Client: The target is the hydrogenase maturation factor HypA from Eubacteriales: MHELGILSSMLKTLDQIMIDENLSSIEKVVLRVGEISGVVPAYIEECYPAAVYKTKYENMQLEMEVVPGIVRCNDCKKEFNAYLHDLKCPNCGSQDLFPLSGREFMIKEIIAC

The starting nanobody is: QVQLVESGGGSVQAGGSLRLSCAASGNTRILRTMGWFRQGPGKEREGVASINIASGKTYYTDSVKGRFTISQDNAKNTIYLQMNSLKPEDTAMYFCAGSRRLPIFGRDPSSFDYWGRGTQVTVSS

Modelled complex:
């Protein structure tokens, strides 16, 4: 499953951070997830328990900060939330859009012991 | 429970140098990250540099790389910002900040829990 692969990669990143920062555990990880990133928060939430099961992260909390998917229409220059408008300009119907924000998927911060 | 006090601000000609200090007091053992933010006239507060207290790893915003150096003296619970080759666009109120978290990507003010009152840096052309 695509979401399990994403979460597995995140855990490998956390493994390295724990080594670099000499951490004993991570209490919470905060992700930034853009609305037009291709990552769906609900699917991540569904897969998360399986991804951390029987790992050192089993009790780690997951928090997601959703970033609005804002674009500019290349044809009429209107800026709008692409997610709310199904990737179509509400002014002119164009699908030729330039992303301004909301493509992110990354670890924002962690809370550790 | 943590108090941060900045010093070292002032006025300098372009090309000059300044060194900022920030002393932390109170329950400082909870701090995992300390750093510097700045806010220029009409601008939002932006992260300048930070240091992870345990590892010593540093972060710099692109506009200051190669000119600014953050360092720490853990015995004094103090961080420093050495600012060299100063430019007029470096003019801002500089704030010391501390966090019990480890920011990973970028340095967003929302990731920092404790703030000093700020010290003014003015760079004249």
């Amino acid at each position: 499953m695509h979401e399990l692969g994403i979460l597995s990669s995140m855990l490998k990143t956390l493994d390295q951070i724990m080594i670099d920062e000499n951490l004993s555990s991570i209490e919470k990880v905060v992700l930034r997830v853009g609305e037009i990133s291709g990552v769906v928060p609900a699917y991540i939430e569904e897969c998360y328990p399986a991804a951390v099961y029987k790992t050192k992260y089993e009790n780690m909390q997951l928090e997601m900060e959703v970033v609005p998917g804002i674009v500019r229409c290349n044809d009429c220059k209107k800026e709008f939330n692409a997610y709310l408008h199904d990737l179509k300009c509400p002014n002119c119907g164009s699908q030729d859009l330039f992303p301004l924000s909301g493509r992110e998927f990354m670890i924002k911060e962690i809370i550790a012991c | 429970q943590v108090q941060l006090v900045e010093s070292g601000g002032g006025s300098v000609q372009a090309g000059g140098s300044l060194r900022l200090s920030c002393a932390a007091s109170g329950n400082t053992r909870i701090l995992r990250t300390m750093g510097w933010f700045r806010q220029g006239p009409g601008k939002e507060r932006e992260g300048v540099a930070s240091i992870n207290i345990a590892s010593g790893k540093t972060y710099y915003t692109d506009s200051v790389k190669g000119r600014f150096t953050i360092s720490q003296d853990n015995a004094k619970n103090t961080i420093y910002l050495q600012m060299n080759s100063l430019k007029p666009e470096d003019t801002a109120m500089y704030f010391c900040a501390g966090s019990r978290r480890l920011p990973i990507f970028g340095r967003d003010p929302s990731s920092f829990d404790y703030w000093g009152r700020g010290t003014q840096v003015t760079v004249s052309s």

Where do they meet?

Consultant: The nanobody's CDR3 runs along a target strand spanning Met106 to Ala112, while CDR2 faces Asp20 and Glu21 on a target helix. Numbering is sequential along each chain, not an antibody scheme. All structures and changes in binding here are predictions, not measurements.

Client: Each step makes swaps in the parent, the best nanobody so far. What about R101I and L102V, in CDR3?

Consultant: Arg101 forms a salt bridge with target Glu109 and lies against Ile111. Leu102 nestles among target Glu21, Leu23 and Ile110, hydrogen bonding to Ile110 backbone to backbone. The variant comes out far behind in the prediction, with no reliable placement. Losing the charge, shortening the hydrophobic side chain, or both could be responsible.

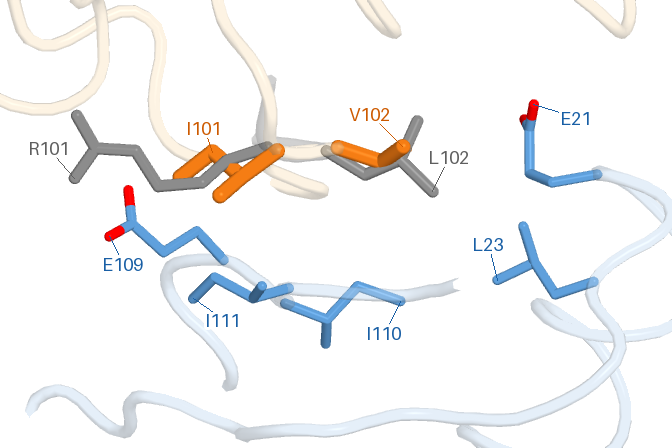
R101I and L102V laid onto the parent's pose, with old side chains gray, new ones orange, and target Glu21, Leu23, Glu109, Ile110 and Ile111 blue. In every panel, a dashed line is a polar contact in that particular model; the description keeps to bonds found in a majority of the models.

Client: And S55T, L102F and S111N?

Consultant: Besides Leu102, these replace two serines: Ser55 in CDR2 hydrogen bonds to target Glu21, and Ser111 in CDR3 to target Glu109. Again the prediction falls far behind, and the pose is uncertain. Phenylalanine may be too bulky at 102, though either serine swap could contribute.

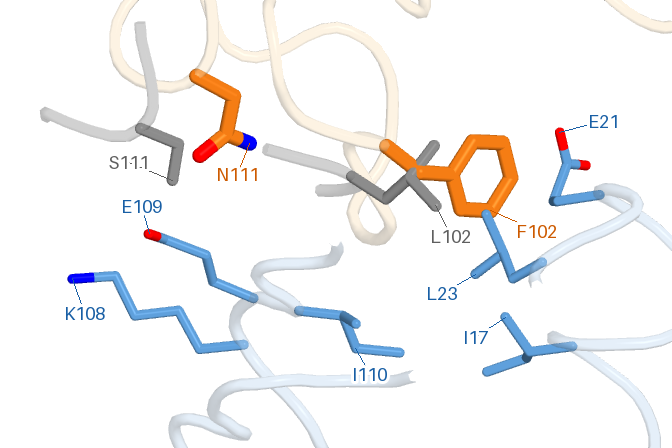
L102F and S111N near target Glu21, Leu23, Glu109 and Ile110.

Client: What happens with L102I, F105E and S110E?

Consultant: All are in CDR3, where Leu102 sits between the target's helix and strand, Phe105 rests on target Met106, and Ser110 hydrogen bonds to target Lys108. This comes out ahead in the prediction and becomes the parent. Ile102 preserves leucine's contacts. Glu105 still meets Met106 and adds a backbone hydrogen bond with Lys108, while Glu110 finds no lasting partner. Better pairing with the strand may help, but no single swap can take the credit.

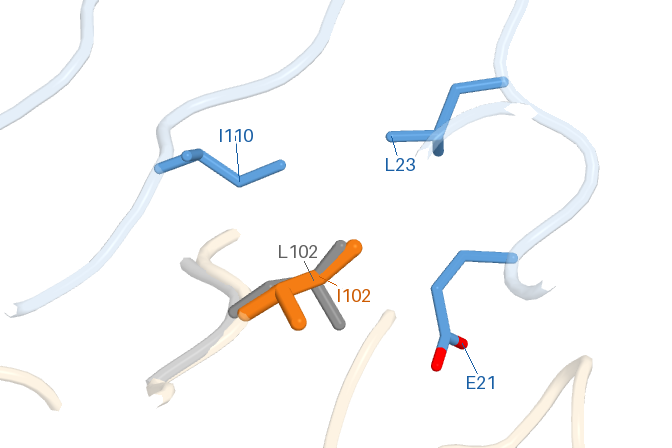
L102I among target Glu21, Leu23 and Ile110.

Client: How about P103N alone?

Consultant: Pro103 in CDR3 only grazes target Lys108 and Glu109. The swap leaves the design behind in the prediction. Asparagine makes no closer contact, binder Ile102 loses its packing against target Ile110, and binder Asp108 loses a salt bridge to target Arg32. A nonpolar residue here may help keep the loop seated.

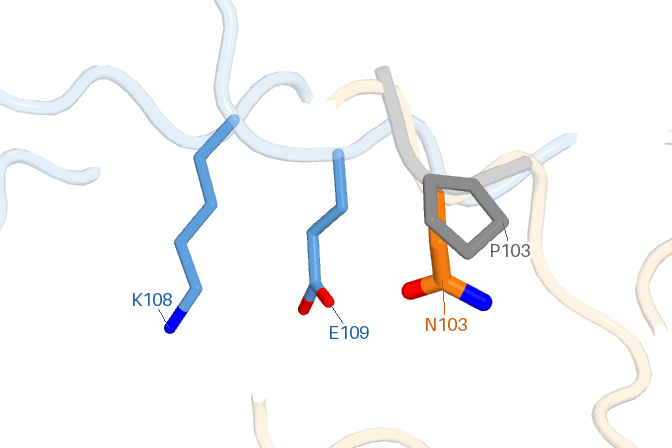
P103N beside target Lys108 and Glu109.

Client: And P103L with I104V?

Consultant: Next to that proline, Ile104 contacts target Ile17, Ile107 and Lys108, with a backbone hydrogen bond to Lys108. The pair moves ahead in the prediction, and both swaps carry forward. Leu103 now leans on target Glu109. Val104 keeps its backbone bond and rests against Met106 and Ile107, although Glu105's backbone bond goes. Leucine's added nonpolar contact may help, as may valine's fit along the strand.

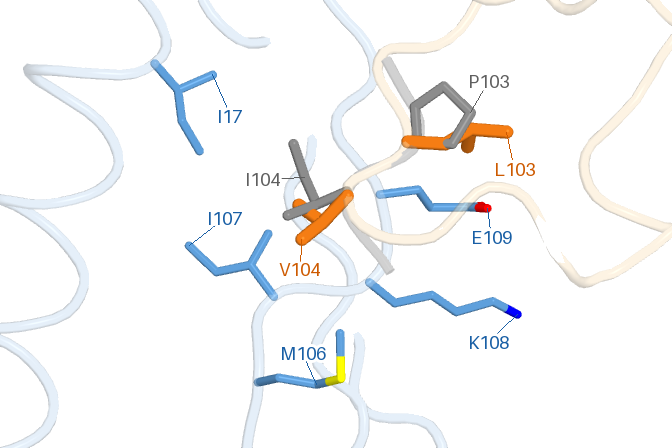
P103L and I104V with target Ile17, Met106, Ile107, Lys108 and Glu109.

Client: What does N52R do?

Consultant: Asn52 in CDR2 lies against target Glu21 and hydrogen bonds to it. Arginine comes out ahead in the prediction and joins the parent. It forms a salt bridge with Glu21, and farther away binder Glu105 gains one with target Arg32. Since this is the only swap, the gain is its own, probably because positive charge suits the acidic helix.

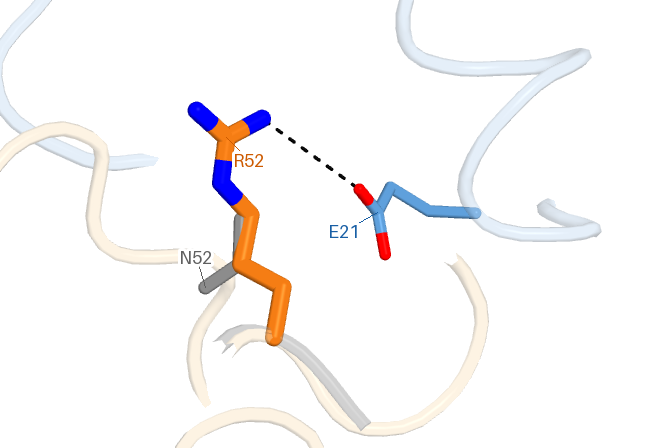
N52R beside target Glu21.

Client: What about K57F and R100L?

Consultant: Lys57 in CDR2 touches target Asp20 and forms a salt bridge with it. Arg100 in CDR3 has no consistent target contact. The prediction is about level, so the parent stays. Phe57 still covers Asp20, and Leu100 stays clear of the target. That salt bridge seems dispensable, at least when packing remains.

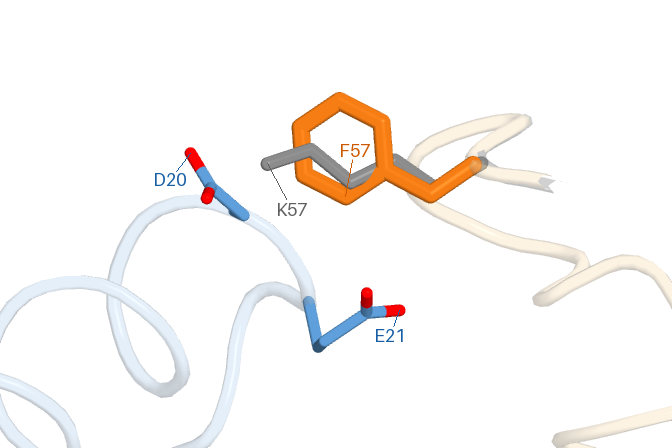
K57F near target Asp20 and Glu21.

Client: And R52K with R101K?

Consultant: The arginines form salt bridges with target Glu21 and Glu109, respectively. Lysines come out neither ahead nor behind in the prediction and are not kept. Lys101 reproduces arginine's contacts, while Lys52 touches Glu21 without the bridge. A long, positive side chain may matter more at 52 than that exact bond.

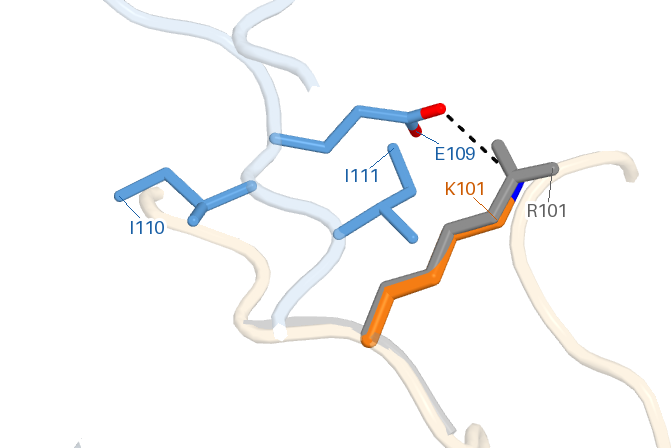
R101K beside target Glu109, Ile110 and Ile111.

Client: How do R32T, I102F and D108E fare?

Consultant: The binder's own Arg32, in CDR1, brushes target Glu21, Leu23, Ala112 and Cys113. Ile102 sits against target Glu21, Leu23 and Ile110. Asp108 in CDR3 bridges to the target's Arg32 and touches its Lys108. The variant lands far behind in the prediction, without a trustworthy pose. Both variants carrying Phe102 behave this way, which suggests crowding, but both carry other swaps too.

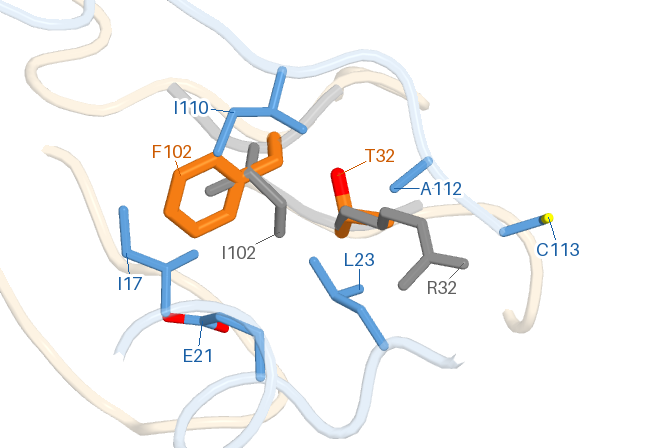
R32T and I102F near target Glu21, Leu23, Ile110, Ala112 and Cys113.

Client: What about R52G and A54Q, in CDR2?

Consultant: Both old residues touch target Glu21, Arg52 with its salt bridge. In the prediction, the pair comes out behind. Gly52 hardly reaches Glu21, while Gln54 contacts it and target Asn22. Binder Ile102 also loses packing against target Ile110. Glutamine's extra reach probably cannot make up for the missing arginine.

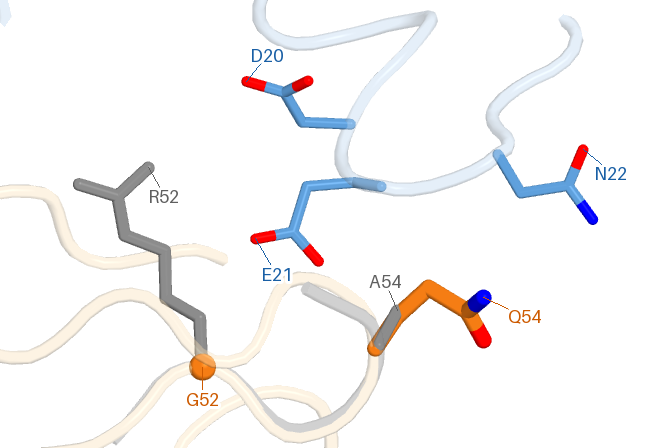
R52G and A54Q with target Asp20, Glu21 and Asn22.

Client: And R52M, R101S and S111P?

Consultant: Arg52 pairs with target Glu21, while Arg101 and Ser111 both engage target Glu109. This set also trails the parent in the prediction. Met52 keeps contact but has no charge, Ser101 trades a salt bridge for a hydrogen bond and leaves target Ile111, and Pro111 loses serine's hydrogen bond. Removing positive partners from the target's glutamates is a plausible cause.

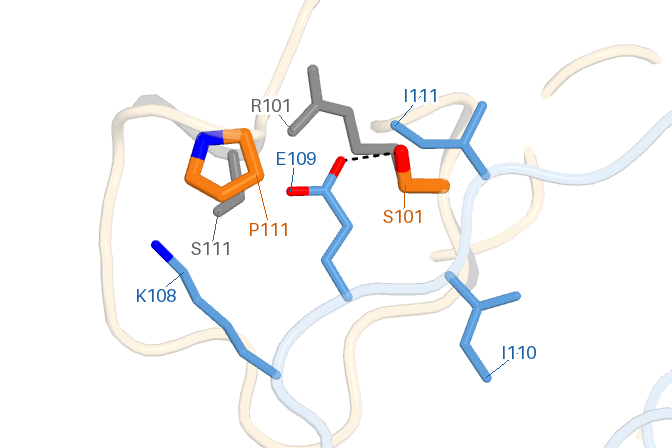
R101S and S111P along target Lys108, Glu109, Ile110 and Ile111.

Client: What comes of S55R, K57A and R107I?

Consultant: Ser55 touches target Asp20 and hydrogen bonds to Glu21, Lys57 bridges to Asp20, and Arg107 in CDR3 sits near the like-charged target Arg32. The prediction puts this variant behind. Arg55 bonds to Asp20's backbone instead of Glu21, and neither Ala57 nor Ile107 holds a target contact. Losses at the helix may outweigh any relief from repulsion.

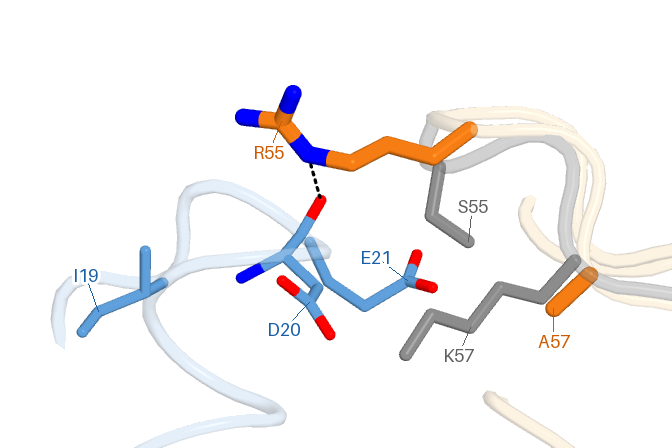
S55R and K57A near target Ile19, Asp20 and Glu21.

Client: How about A54I, D108S and S111D?

Consultant: Ala54 rests on target Glu21, Asp108 bridges to target Arg32, and Ser111 hydrogen bonds to target Glu109. Together they come out far behind in the prediction. Ile54 still touches Glu21, but Ser108 loses the bridge. Asp111 gains one with target Lys108, yet sits close to the negative Glu109. The lost bridge and new repulsion could both cost.

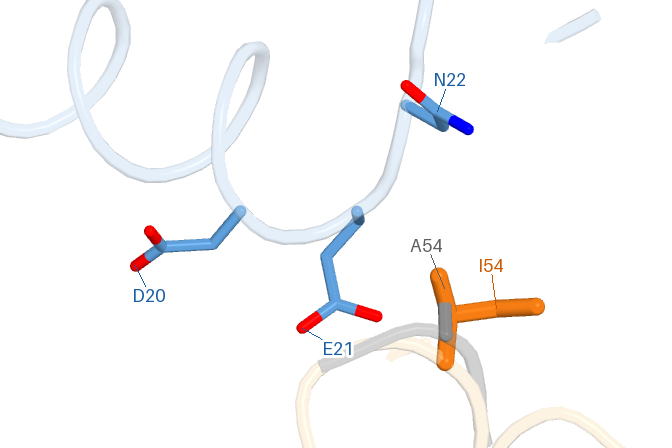
A54I beside target Asp20, Glu21 and Asn22.

Client: And R107K alone?

Consultant: Binder Arg107 is the positive residue near target Arg32. The prediction is essentially unchanged, and the parent stands. Lysine keeps the same charge in the same neighborhood, so this says little about whether the repulsion matters.

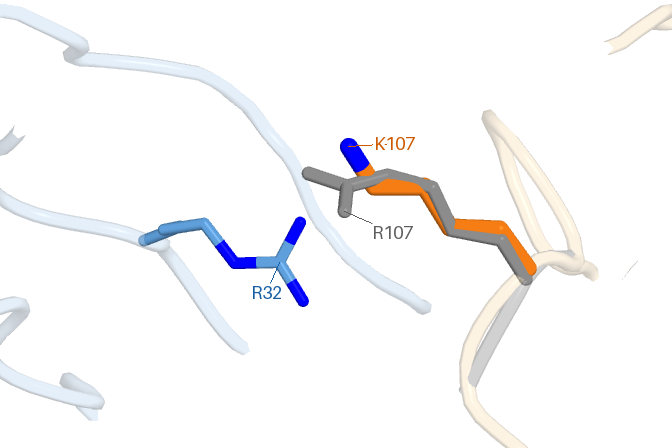
R107K near target Arg32.

Client: What about I102G with R107Y?

Consultant: Ile102 fills the space by target Glu21, Leu23 and Ile110, while Arg107 merely lies near target Arg32. This variant drops far behind in the prediction, and no dependable pose emerges. Glycine would empty that space and loosen the loop, making it the likelier culprit, although tyrosine cannot be cleared.

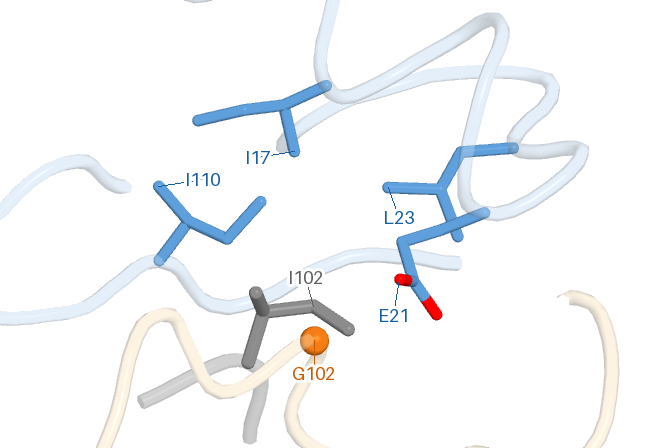
I102G with target Ile17, Glu21, Leu23 and Ile110.

Client: And S55H with L103N?

Consultant: Ser55 contacts target Asp20 and Glu21, and Leu103 leans on target Glu109. They come out far behind in the prediction. His55 keeps the hydrogen bond to Glu21, but Asn103 only skims the strand, and its neighbors lose packing against target Ile110 and Met106. That echoes the P103N step, so asparagine is suspect, though histidine may add to the loss.

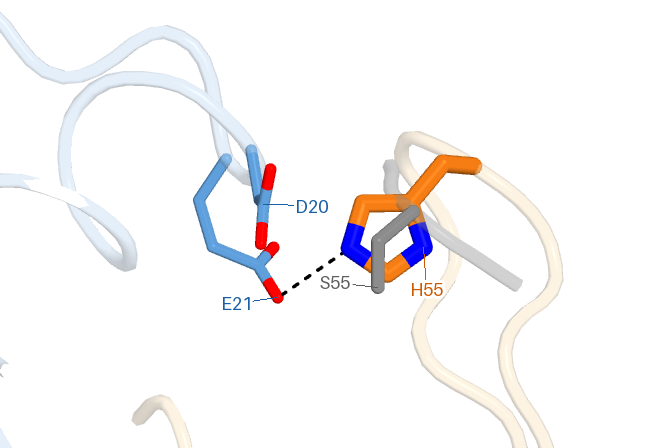
S55H beside target Asp20 and Glu21.

Client: What do A54V, S55G and L103S give?

Consultant: Ala54 and Ser55 meet target Glu21, Ser55 also touches Asp20, and Leu103 covers target Glu109. The result is behind the parent in the prediction. Val54 keeps its contact and Gly55 bonds to Glu21 through its backbone, but Ser103 has little contact with the strand. This again fits a preference for nonpolar side chains at 103, without isolating it.

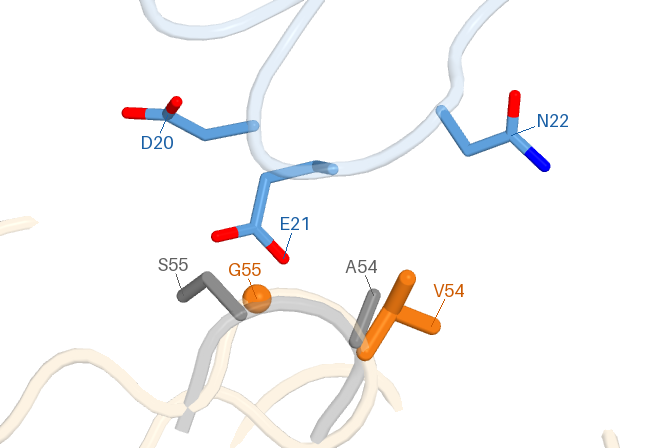
A54V and S55G near target Asp20, Glu21 and Asn22.

Client: Which design is best overall?

Consultant: The one carrying N52R, L102I, P103L, I104V, F105E and S110E. It comes out far ahead of the start in the prediction, with a confidently modelled interface: QVQLVESGGGSVQAGGSLRLSCAASGNTRILRTMGWFRQGPGKEREGVASIRIASGKTYYTDSVKGRFTISQDNAKNTIYLQMNSLKPEDTAMYFCAGSRRILVEGRDPESFDYWGRGTQVTVSS

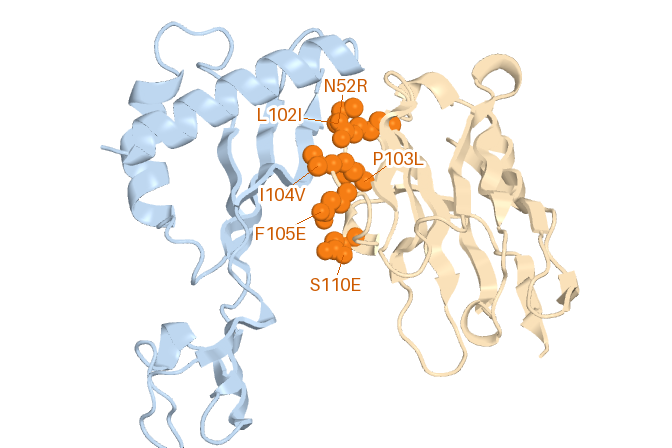
The whole final complex, with the target pale blue, the binder pale orange, and side chains that differ from the start as orange spheres.

Client: So what does this target want from a binder?

Consultant: The predictions favor a CDR3 that pairs with the target strand through the backbone at binder positions 102 and 104. They favor isoleucine or leucine at 102, against target Leu23 and Ile110, and nonpolar side chains at 103 and 104, here leucine and valine.

Around that core, they favor matching charges. Arginine or lysine suits 52 and 101, facing target Glu21 and Glu109. In the best design, acidic residues at 105 and 108 meet target Arg32, and binder Glu110 now pairs with target Lys108. Serines at 55 and 111 supply hydrogen bonds, while 57 seems to accept lysine or phenylalanine against target Asp20.

The predictions argue against asparagine at 103. Less firmly, because those swaps come in groups, they argue against shrinking 102 or making it aromatic, removing the charge at 52, 101 or 108, and placing an acid at 111 beside target Glu109.